# A nanobody on the strands of CsgC: candidate-by-candidate review

Target, curli assembly protein CsgC from Hyphomicrobiales: MRHAAALLVGLAAACGAGDAVAQDGGAVATPSIAIVPTEAGVQITASAVGLGVAEIEGSVEIDRTGGSGTVTTRQNRTLKLSAGQSQDIARTALSLAKGDRISIRVVLRQGGRVVGKAEVSSGEP

Starting binder, a nanobody: DVQLVESGGGSVQAGGSLRLSCAASGKTSSISAMGWFRQAPGKEREGVAAGLRGFGMLYYADSVKGRFTVSLDNAENTVYLQMNSLKPEDTALYYCAAARTLRVPVLRPSNWDYWGQGTQVTVSS

Folding the sequences together gives this model.
């Protein structure tokens, strides 16, 4: 029974951190984060959706803190996208226990310039 | 295949409180996230607060942070919205929503699969 009641985390993340604000840069691609609960925690899929034909670098950083330690994962992938096409940057399963916090950051770059960002976290502000 | 029923709307003076409830029925095992949206006359529907089932990943619009609290009861397939320190600008039709997958931006209406009929909240000065 790993379905925890809404009591696992009492407060939303800080301003802007709890909402994905994908924004800056040109209209090249949109980052996407999808989260599904599992019995042991969550499955996270970070992806990019092309707004036209583009080659971008997608970077994903996921932090879990709590329990007896911290887990950080980082993954980069170069993606060739067409309009409306979604491709994954990373798919990660994480275990979560009561009191754990998770933070997910996605950055899309083209030629070194940031063209998209998304961030979400479960912790207190 | 998922039905959402809101309750708890009504009229209140500025500074007052209301608590909204929304119960899900049907194929509720497919729902990963529940949340609240609102629409004032002449405005687009906007996200208010939402969370992932099973774990307390909670998200709030900036305009309600510190005043509203969302909570989820997984055993009862119910999401609540406690609204304190209500202001006239909180007047709106409030909709419960559910999604098969929590997607970022969390408070974007197009990321949500199922919707209730709405319950009216009116805050008078």
């Amino acid at each position: 029974m790993r379905h925890a009641a809404a009591l696992l985390v009492g407060l939303a993340a800080a301003c802007g951190a709890g909402d994905a604000v994908a924004q800056d840069g040109g209209a090249v691609a949109t980052p996407s984060i999808a989260i599904v609960p599992t019995e042991a925690g969550v499955q996270i899929t970070a992806s990019a959706v092309g707004l036209g034909v583009a080659e971008i670098e997608g970077s994903v950083e996921i932090d879990r803190t709590g329990g007896s330690g911290t887990v950080t994962t980082r993954q980069n992938r170069t993606l060739k996208l067409s309009a409306g096409q979604s491709q994954d940057i990373a798919r990660t399963a994480l275990s979560l226990a009561k009191g754990d916090r998770i933070s997910i950051r996605v950055v899309l770059r083209q030629g070194g310039r940031v063209v998209g960002k998304a961030e979400v976290s479960s912790g207190e502000p | 295949d998922v039905q959402l029923v809101e309750s708890g709307g009504g009229s209140v003076q500025a500074g007052g409180s209301l608590r909204l409830s929304c119960a899900a029925s049907g194929k509720t095992s497919s729902i990963s996230a529940m949340g609240w949206f609102r629409q004032a006359p002449g405005k687009e529907r906007e996200g208010v607060a939402a969370g992932l089932r099973g774990f307390g990943m909670l998200y709030y619009a900036d305009s309600v942070k510190g005043r509203f609290t969302v909570s989820l009861d997984n055993a009862e397939n119910t999401v609540y919205l406690q609204m304190n320190s209500l202001k006239p600008e909180d007047t709106a039709l409030y909709y419960c929503a559910a999604a098969r997958t929590l997607r970022v931006p969390v408070l974007r209406p197009s990321n949500w699969d199922y919707w209730g009929q709405g319950t009216q909240v009116t805050v008078s000065s």

Both chains are numbered sequentially from the first residue shown, so the nanobody numbers follow no antibody scheme. CsgC is a periplasmic protein best known for holding back amyloid formation by curli subunits.

## The starting design and how it sits

The starting nanobody lies across two stretches of target strand, Pro31 to Pro37 and Ala118 to Ser122. Binder CDR3 runs along the first. Its Leu102 and Val104 form backbone-to-backbone hydrogen bonds with target Ile35 and Ile33, while binder Thr101 packs against target Ala34 and Val36, and Arg103 against Ala34.

Binder CDR2 covers the neighboring surface. Leu52 packs on target Ile35 and Pro37, Phe55 on Gly41 and Leu96, Met57 on Ile102 and Ser122, and Tyr59 on Val120. From CDR1, binder Ser32 packs on target Pro37.

The complexes and outcomes below are all computed: each verdict is a predicted change in binding, and none has been measured.

## The far end of CDR2 and the tip of CDR3

The first candidate combines L58Y, Y59A and L107F. In the starting design, binder Leu58 only grazes target Ala13, Tyr59 packs on Val120, and Leu107 lightly brushes Asp19. Scoring of the trio against the target places it below the starting design in predicted binding, so the start remains the current lead. The model settles on no reliable pose, so new contacts cannot be read. Y59A does remove a large aromatic side chain from a packed position, which may contribute, but the three replacements are not separated.

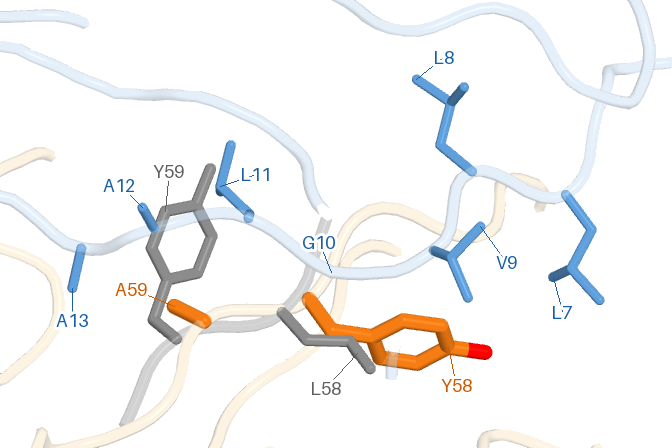
Close-up of L58Y and Y59A near target residues Leu7 to Ala13, with old side chains gray, new ones orange and the target's residues blue. Dashes in these pictures mark polar contacts in a single prediction; the text counts only contacts that most of the models share.

## Across the interface: positions 55, 101 and 104

The next candidate carries F55H, T101V and V104Q. Binder Phe55 packs on target Gly41 and Leu96, Thr101 on Ala34 and Val36, and Val104 on Ile33 and Val120, with its backbone bonded to that of Ile33. The takeaway for this set is that predicted binding improves, and it becomes the current lead.

The pose shifts. The side chain of His55 now hydrogen-bonds to the backbone of target Thr38 and Gly41 and also packs on Ala40. Val101 keeps its predecessor's contacts. Gln104 keeps the backbone bond to Ile33 while its side chain bonds to target Asp19 and the backbone of Pro31. Elsewhere, binder Leu58 gains a backbone-to-backbone bond with target Gly123, and Tyr59 reaches Ser121. Added polar contacts probably help, though the gain belongs to the set, not to any one replacement.

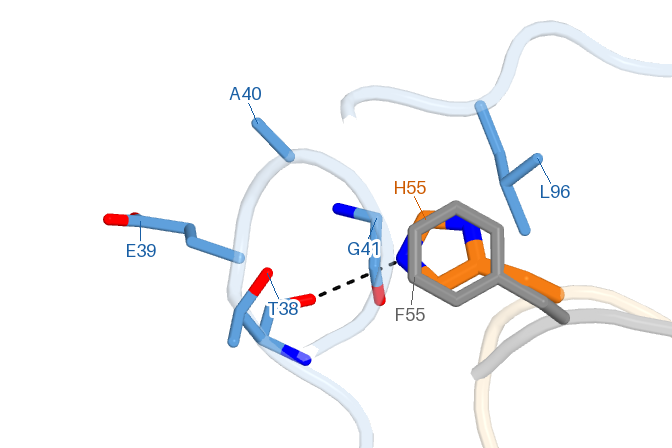
Close-up of F55H near target residues Thr38, Glu39, Ala40, Gly41 and Leu96, with the old binder laid onto the new pose.

## Leu102, at the center of CDR3

L102F comes next, alone. Binder Leu102 packs on target Ile35 and shares a backbone-to-backbone hydrogen bond with it. Assuming the binder acquires L102F, the complex with the target is predicted to be far less stable, and the current lead stays. No dependable pose emerges. The bulkier, flat ring of phenylalanine may simply not fit where leucine does.

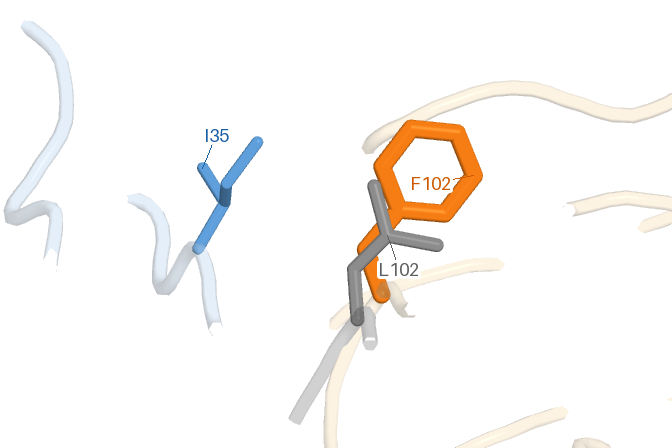
Close-up of L102F near target residue Ile35.

Another candidate joins L102K to M57Y and Q104N. In the current lead, binder Met57 packs on target Ser122, Leu102 holds Ile35 as before, and Gln104 bonds to Asp19 and to the backbones of Pro31 and Ile33 while packing on Ile33, Ala118 and Val120. In comparison to the current lead, the binder carrying all three shows a large predicted loss of affinity, and it is set aside. Again no trustworthy pose is available. Placing a charged lysine against greasy Ile35 is a plausible problem, but the other two replacements may share the blame.

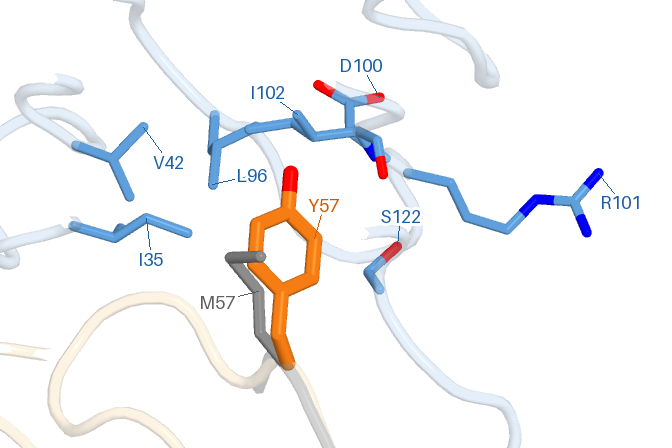
Close-up of M57Y near target residues Ile35, Val42, Leu96, Asp100, Arg101, Ile102 and Ser122, with the variant laid onto the earlier design's pose.

## Ser32 in CDR1 and the edge of CDR3

S32Y replaces a small polar residue with a large aromatic one. Binder Ser32 packs on target Pro37. Scoring of S32Y against the target places it far below the current lead in predicted binding, and the lead is unchanged. The model gives no firm pose, so the contacts cannot explain the result; the added bulk is the likeliest culprit.

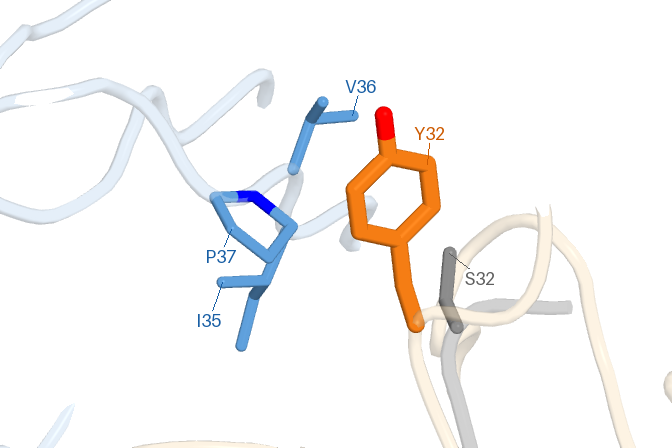
Close-up of S32Y near target residues Ile35, Val36 and Pro37.

S32G goes the other way in size, removing the side chain that packs on target Pro37. The takeaway is that predicted binding deteriorates, and the current lead stands. Gly32 merely grazes Pro37. With no side chain to offer, it probably gives up the modest packing that serine provides.

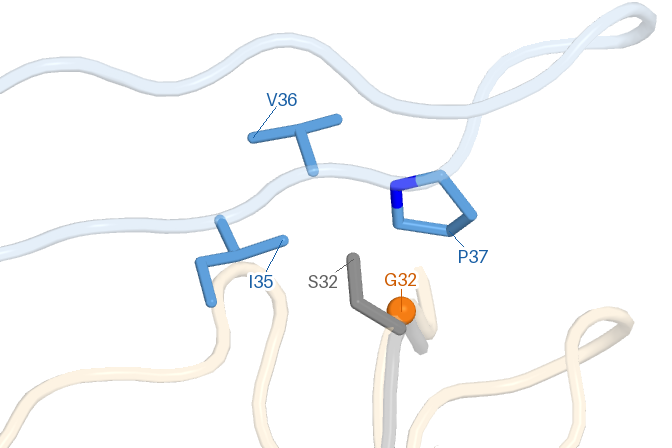
Close-up of S32G near target residues Ile35, Val36 and Pro37.

R108V changes a residue at the edge of CDR3, where binder Arg108 makes only light contact with target Gly16 and Asp19. Assuming the binder acquires R108V, the complex is predicted to be less stable, so the lead is retained. Val108 makes no lasting contact with the target. Losing a positive charge near the negative Asp19 may account for the drop.

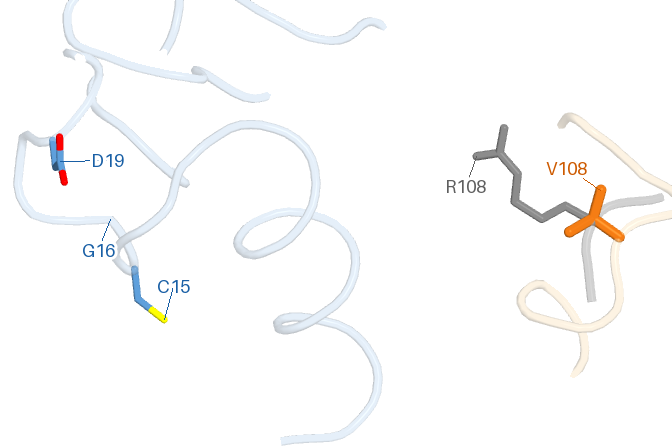
Close-up of R108V near target residues Cys15, Gly16 and Asp19.

S32I returns to CDR1 with a branched, greasy side chain in place of the serine that packs on target Pro37. In comparison to the current lead, the binder carrying S32I shows a large predicted loss of affinity and is not carried forward. There is no reliable pose to read. Isoleucine is both larger than serine and unable to hydrogen-bond through its side chain, and either difference could matter.

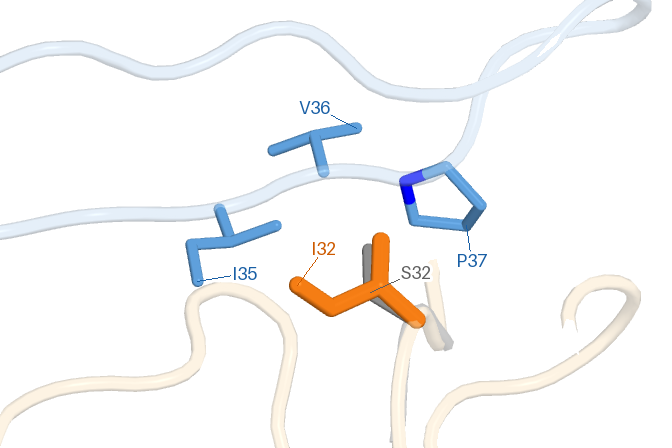
Close-up of S32I near target residues Ile35, Val36 and Pro37, with the variant laid onto the earlier design's pose.

## Leu52 and Tyr59 in CDR2

L52F swaps one hydrophobic side chain for another. Binder Leu52 packs on target Ile35 and Pro37. Scoring of L52F against the target places it far below the current lead in predicted binding, and the lead holds. The pose is too uncertain to interpret, but the larger aromatic ring may crowd this site.

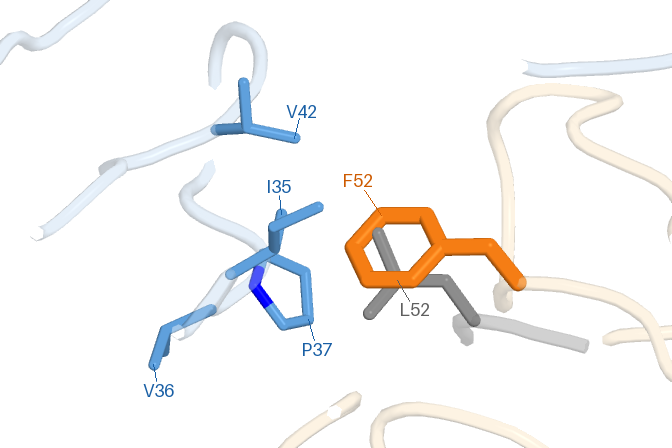
Close-up of L52F near target residues Ile35, Val36, Pro37 and Val42.

Y59T exchanges an aromatic residue for a small polar one. In the current lead, binder Tyr59 packs on target Val120, Ser121 and Ser122. The takeaway for Y59T is that predicted binding deteriorates sharply, leaving the lead in place. Thr59 holds no steady contact with the target, and His55 stops packing on Leu96. Threonine is probably too small to cover the surface that the ring covers.

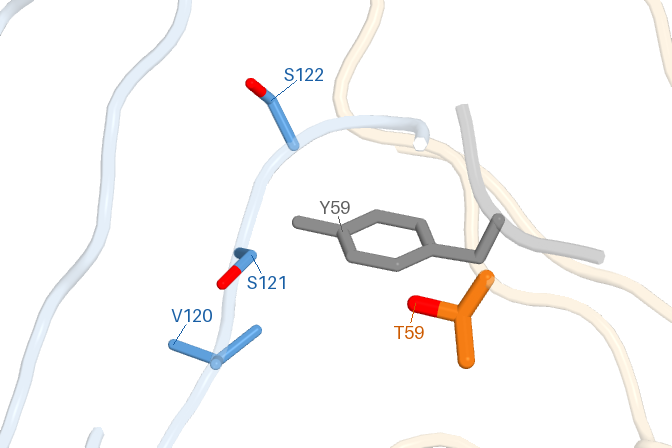
Close-up of Y59T near target residues Val120, Ser121 and Ser122.

Y59F keeps the ring and removes only its hydroxyl, starting from the same packing on target Val120, Ser121 and Ser122. Assuming the binder acquires Y59F, the complex is predicted to be far more stable, and this candidate becomes the current lead. Phe59 packs on the same three residues, while His55 loses its side-chain bonds to the backbone of Thr38 and Gly41. The contact list therefore does not explain so large a gain. One possible reason is that the hydroxyl, which shows no hydrogen bond to the target, is costly to bury.

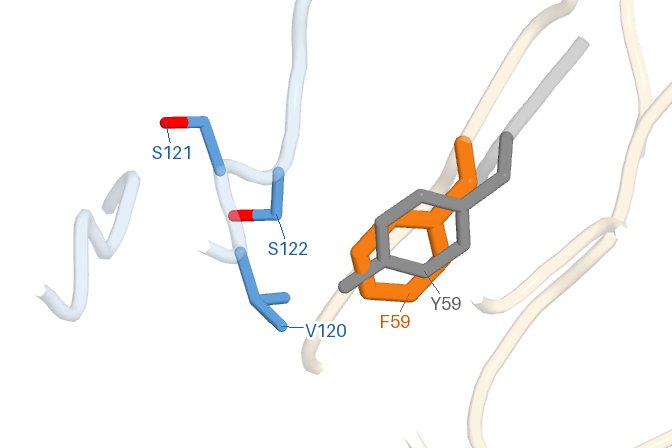
Close-up of Y59F near target residues Val120, Ser121 and Ser122.

## Ser32 beside Leu52, and Gln104

S32T adds a single methyl group to the binder serine that packs on target Pro37. In comparison to the current lead, the binder carrying S32T shows a large predicted loss of affinity, and it is dropped. Thr32 still packs on Pro37, but binder Leu52 no longer packs on Ile35, nor Val101 on Ala34. Even this small increase in size may disturb the neighboring contacts.

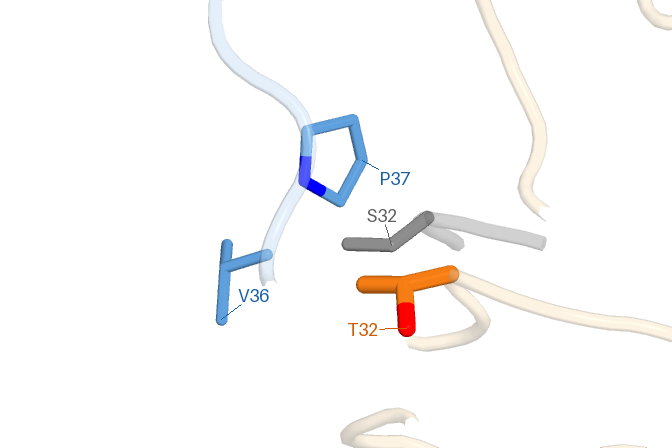
Close-up of S32T near target residues Val36 and Pro37.

Q104R puts a long, charged side chain in CDR3. In the current lead, binder Gln104 packs on target Ile33, Ala118 and Val120, with a backbone-to-backbone bond to Ile33. Scoring of Q104R against the target places it about level with the current lead in predicted binding, so the lead is kept. Arg104 preserves those contacts and adds Glu119, and binder Thr69 newly packs on Pro125. Opposite charges should suit Arg104 and Glu119, yet no net benefit appears.

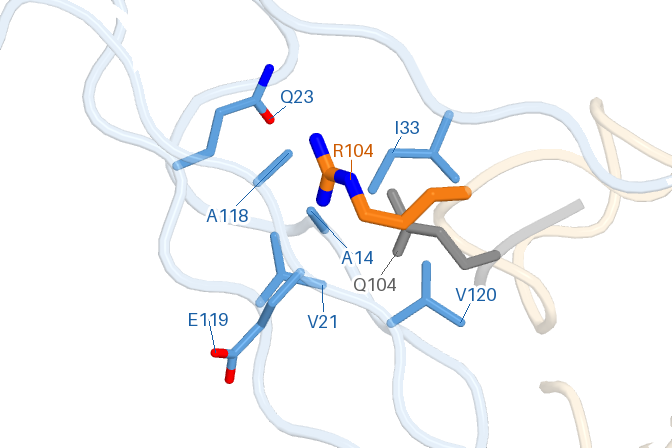
Close-up of Q104R near target residues Ala14, Val21, Gln23, Ile33, Ala118, Glu119 and Val120.

## Met57 and Leu102, where CDR2 meets CDR3

The next candidate combines M57I, R100H and L102I. Binder Met57 packs on target Ile35, Ile102 and Ser122, Arg100 barely reaches Val36, and Leu102 packs on and backbone-bonds to Ile35. The takeaway is that predicted binding deteriorates, and the lead does not change. Ile57 packs only on Leu96, His100 still just reaches Val36, and Ile102 keeps both of its contacts. His55 regains a bond to the backbone of Gly41, but Leu52 loses Ile35. The shorter reach of Ile57 is a likely factor, though the set does not isolate it.

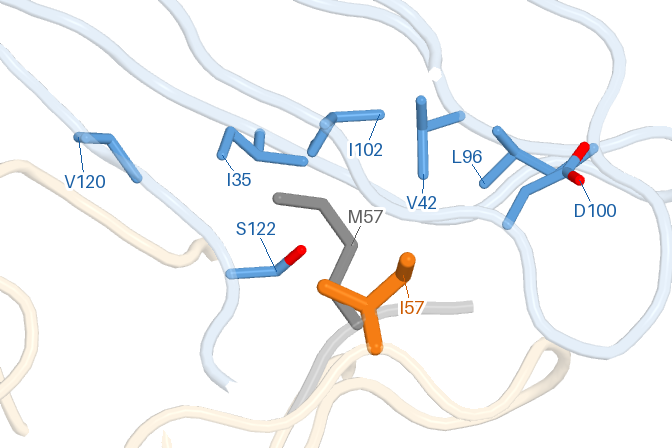
Close-up of M57I near target residues Ile35, Val42, Leu96, Asp100, Ile102, Val120 and Ser122.

L102T tests the central CDR3 position alone, where binder Leu102 packs on and backbone-bonds to target Ile35. Assuming the binder acquires L102T, the complex is predicted to be much less stable, and the lead remains. Thr102 keeps both contacts and His55 regains its bond to Gly41, while Gln104 stops packing on Ala118. Threonine is smaller and more polar than leucine, so it probably buries less greasy surface against Ile35.

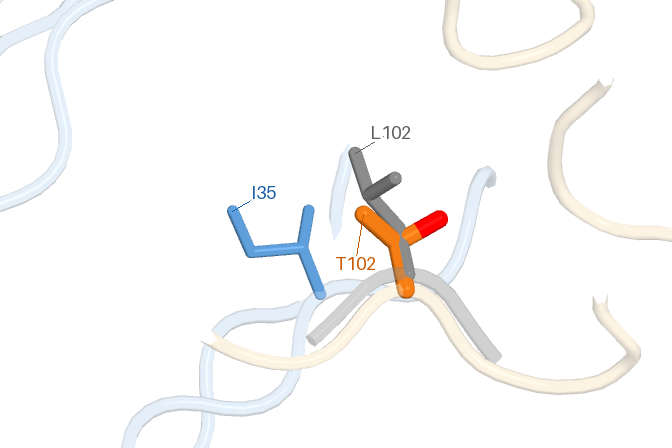
Close-up of L102T near target residue Ile35.

## Pro105 and Ser32

P105K replaces a binder proline that has no steady contact with the target. In comparison to the current lead, the binder carrying P105K shows a predicted gain in affinity, and it becomes the current lead. Lys105 touches target Glu119 only lightly. Around it, binder Arg103 gains a hydrogen bond to target Ser32, and the Gln104 side chain bonds to the backbone of Pro31 and Ile33, at the cost of its backbone-to-backbone bond with Ile33 and its packing on Val120. Lysine's positive charge near Glu119 may help, but the mixed contact changes do not settle the matter.

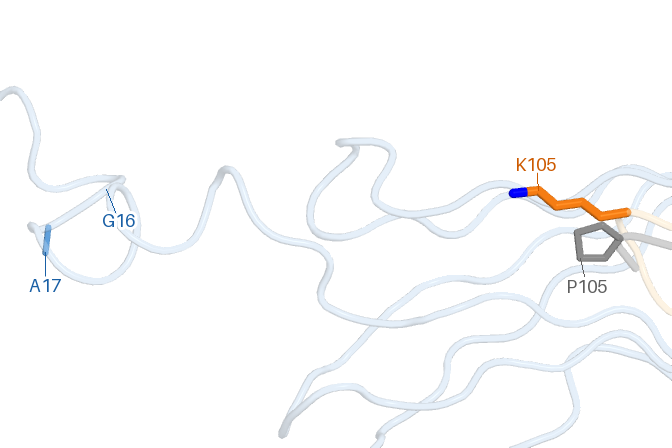
Close-up of P105K near target residues Gly16 and Ala17.

S32Y appears once more, now on this newer background, where binder Ser32 still packs on target Pro37. Scoring of S32Y against the target places it below the current lead in predicted binding, so the lead is unchanged. This time a pose is available: Tyr32 packs on Val36 and Pro37, but Leu52 loses Ile35. The large ring seems to gain its own contacts at a neighbor's expense.

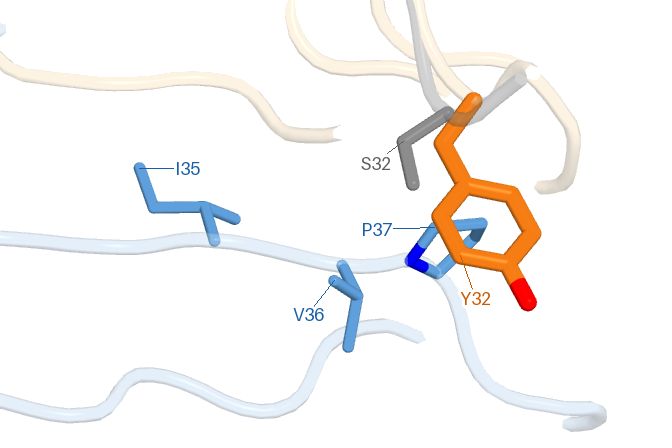
Close-up of S32Y near target residues Ile35, Val36 and Pro37.

## The best design

The best design is the P105K candidate, which carries F55H, Y59F, T101V, V104Q and P105K relative to the start. It is predicted to bind far better than the starting nanobody, through a confidently modelled interface.

Best design: DVQLVESGGGSVQAGGSLRLSCAASGKTSSISAMGWFRQAPGKEREGVAAGLRGHGMLFYADSVKGRFTVSLDNAENTVYLQMNSLKPEDTALYYCAAARVLRQKVLRPSNWDYWGQGTQVTVSS

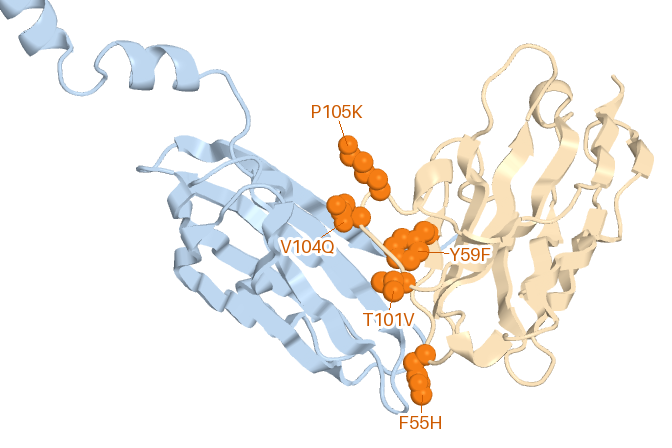
The whole final complex, target pale blue and binder pale orange, with the side chains that differ from the start as orange spheres.

## What this target wants from a binder

The predictions favor a greasy core with polar contacts around it. Leucine at binder position 102 serves target Ile35 best: phenylalanine and threonine each fail alone, and lysine and isoleucine fail in company. Leucine at 52 covers Ile35, Pro37 and Val42, and phenylalanine is a poor substitute.

Position 59 wants an aromatic ring without a hydroxyl, set against Val120, Ser121 and Ser122; threonine is too small, and alanine fares badly within a set. Position 32 wants serine, since glycine, threonine, isoleucine and tyrosine all lose ground. Methionine at 57 spans Ile35, Ile102 and Ser122, but its replacements are never tested alone.

Along the polar rim, glutamine at 104 bonds to the backbone of Pro31 and Ile33, and arginine is a near equal there. Histidine at 55 and valine at 101 belong to a successful set, so their separate worth is unproven. Positive charge looks useful at 105 and 108, near Glu119 and Asp19, although those contacts are faint. The changes to avoid are added bulk at 32, 52 or 102, and lost hydrophobic surface at 59 or 102.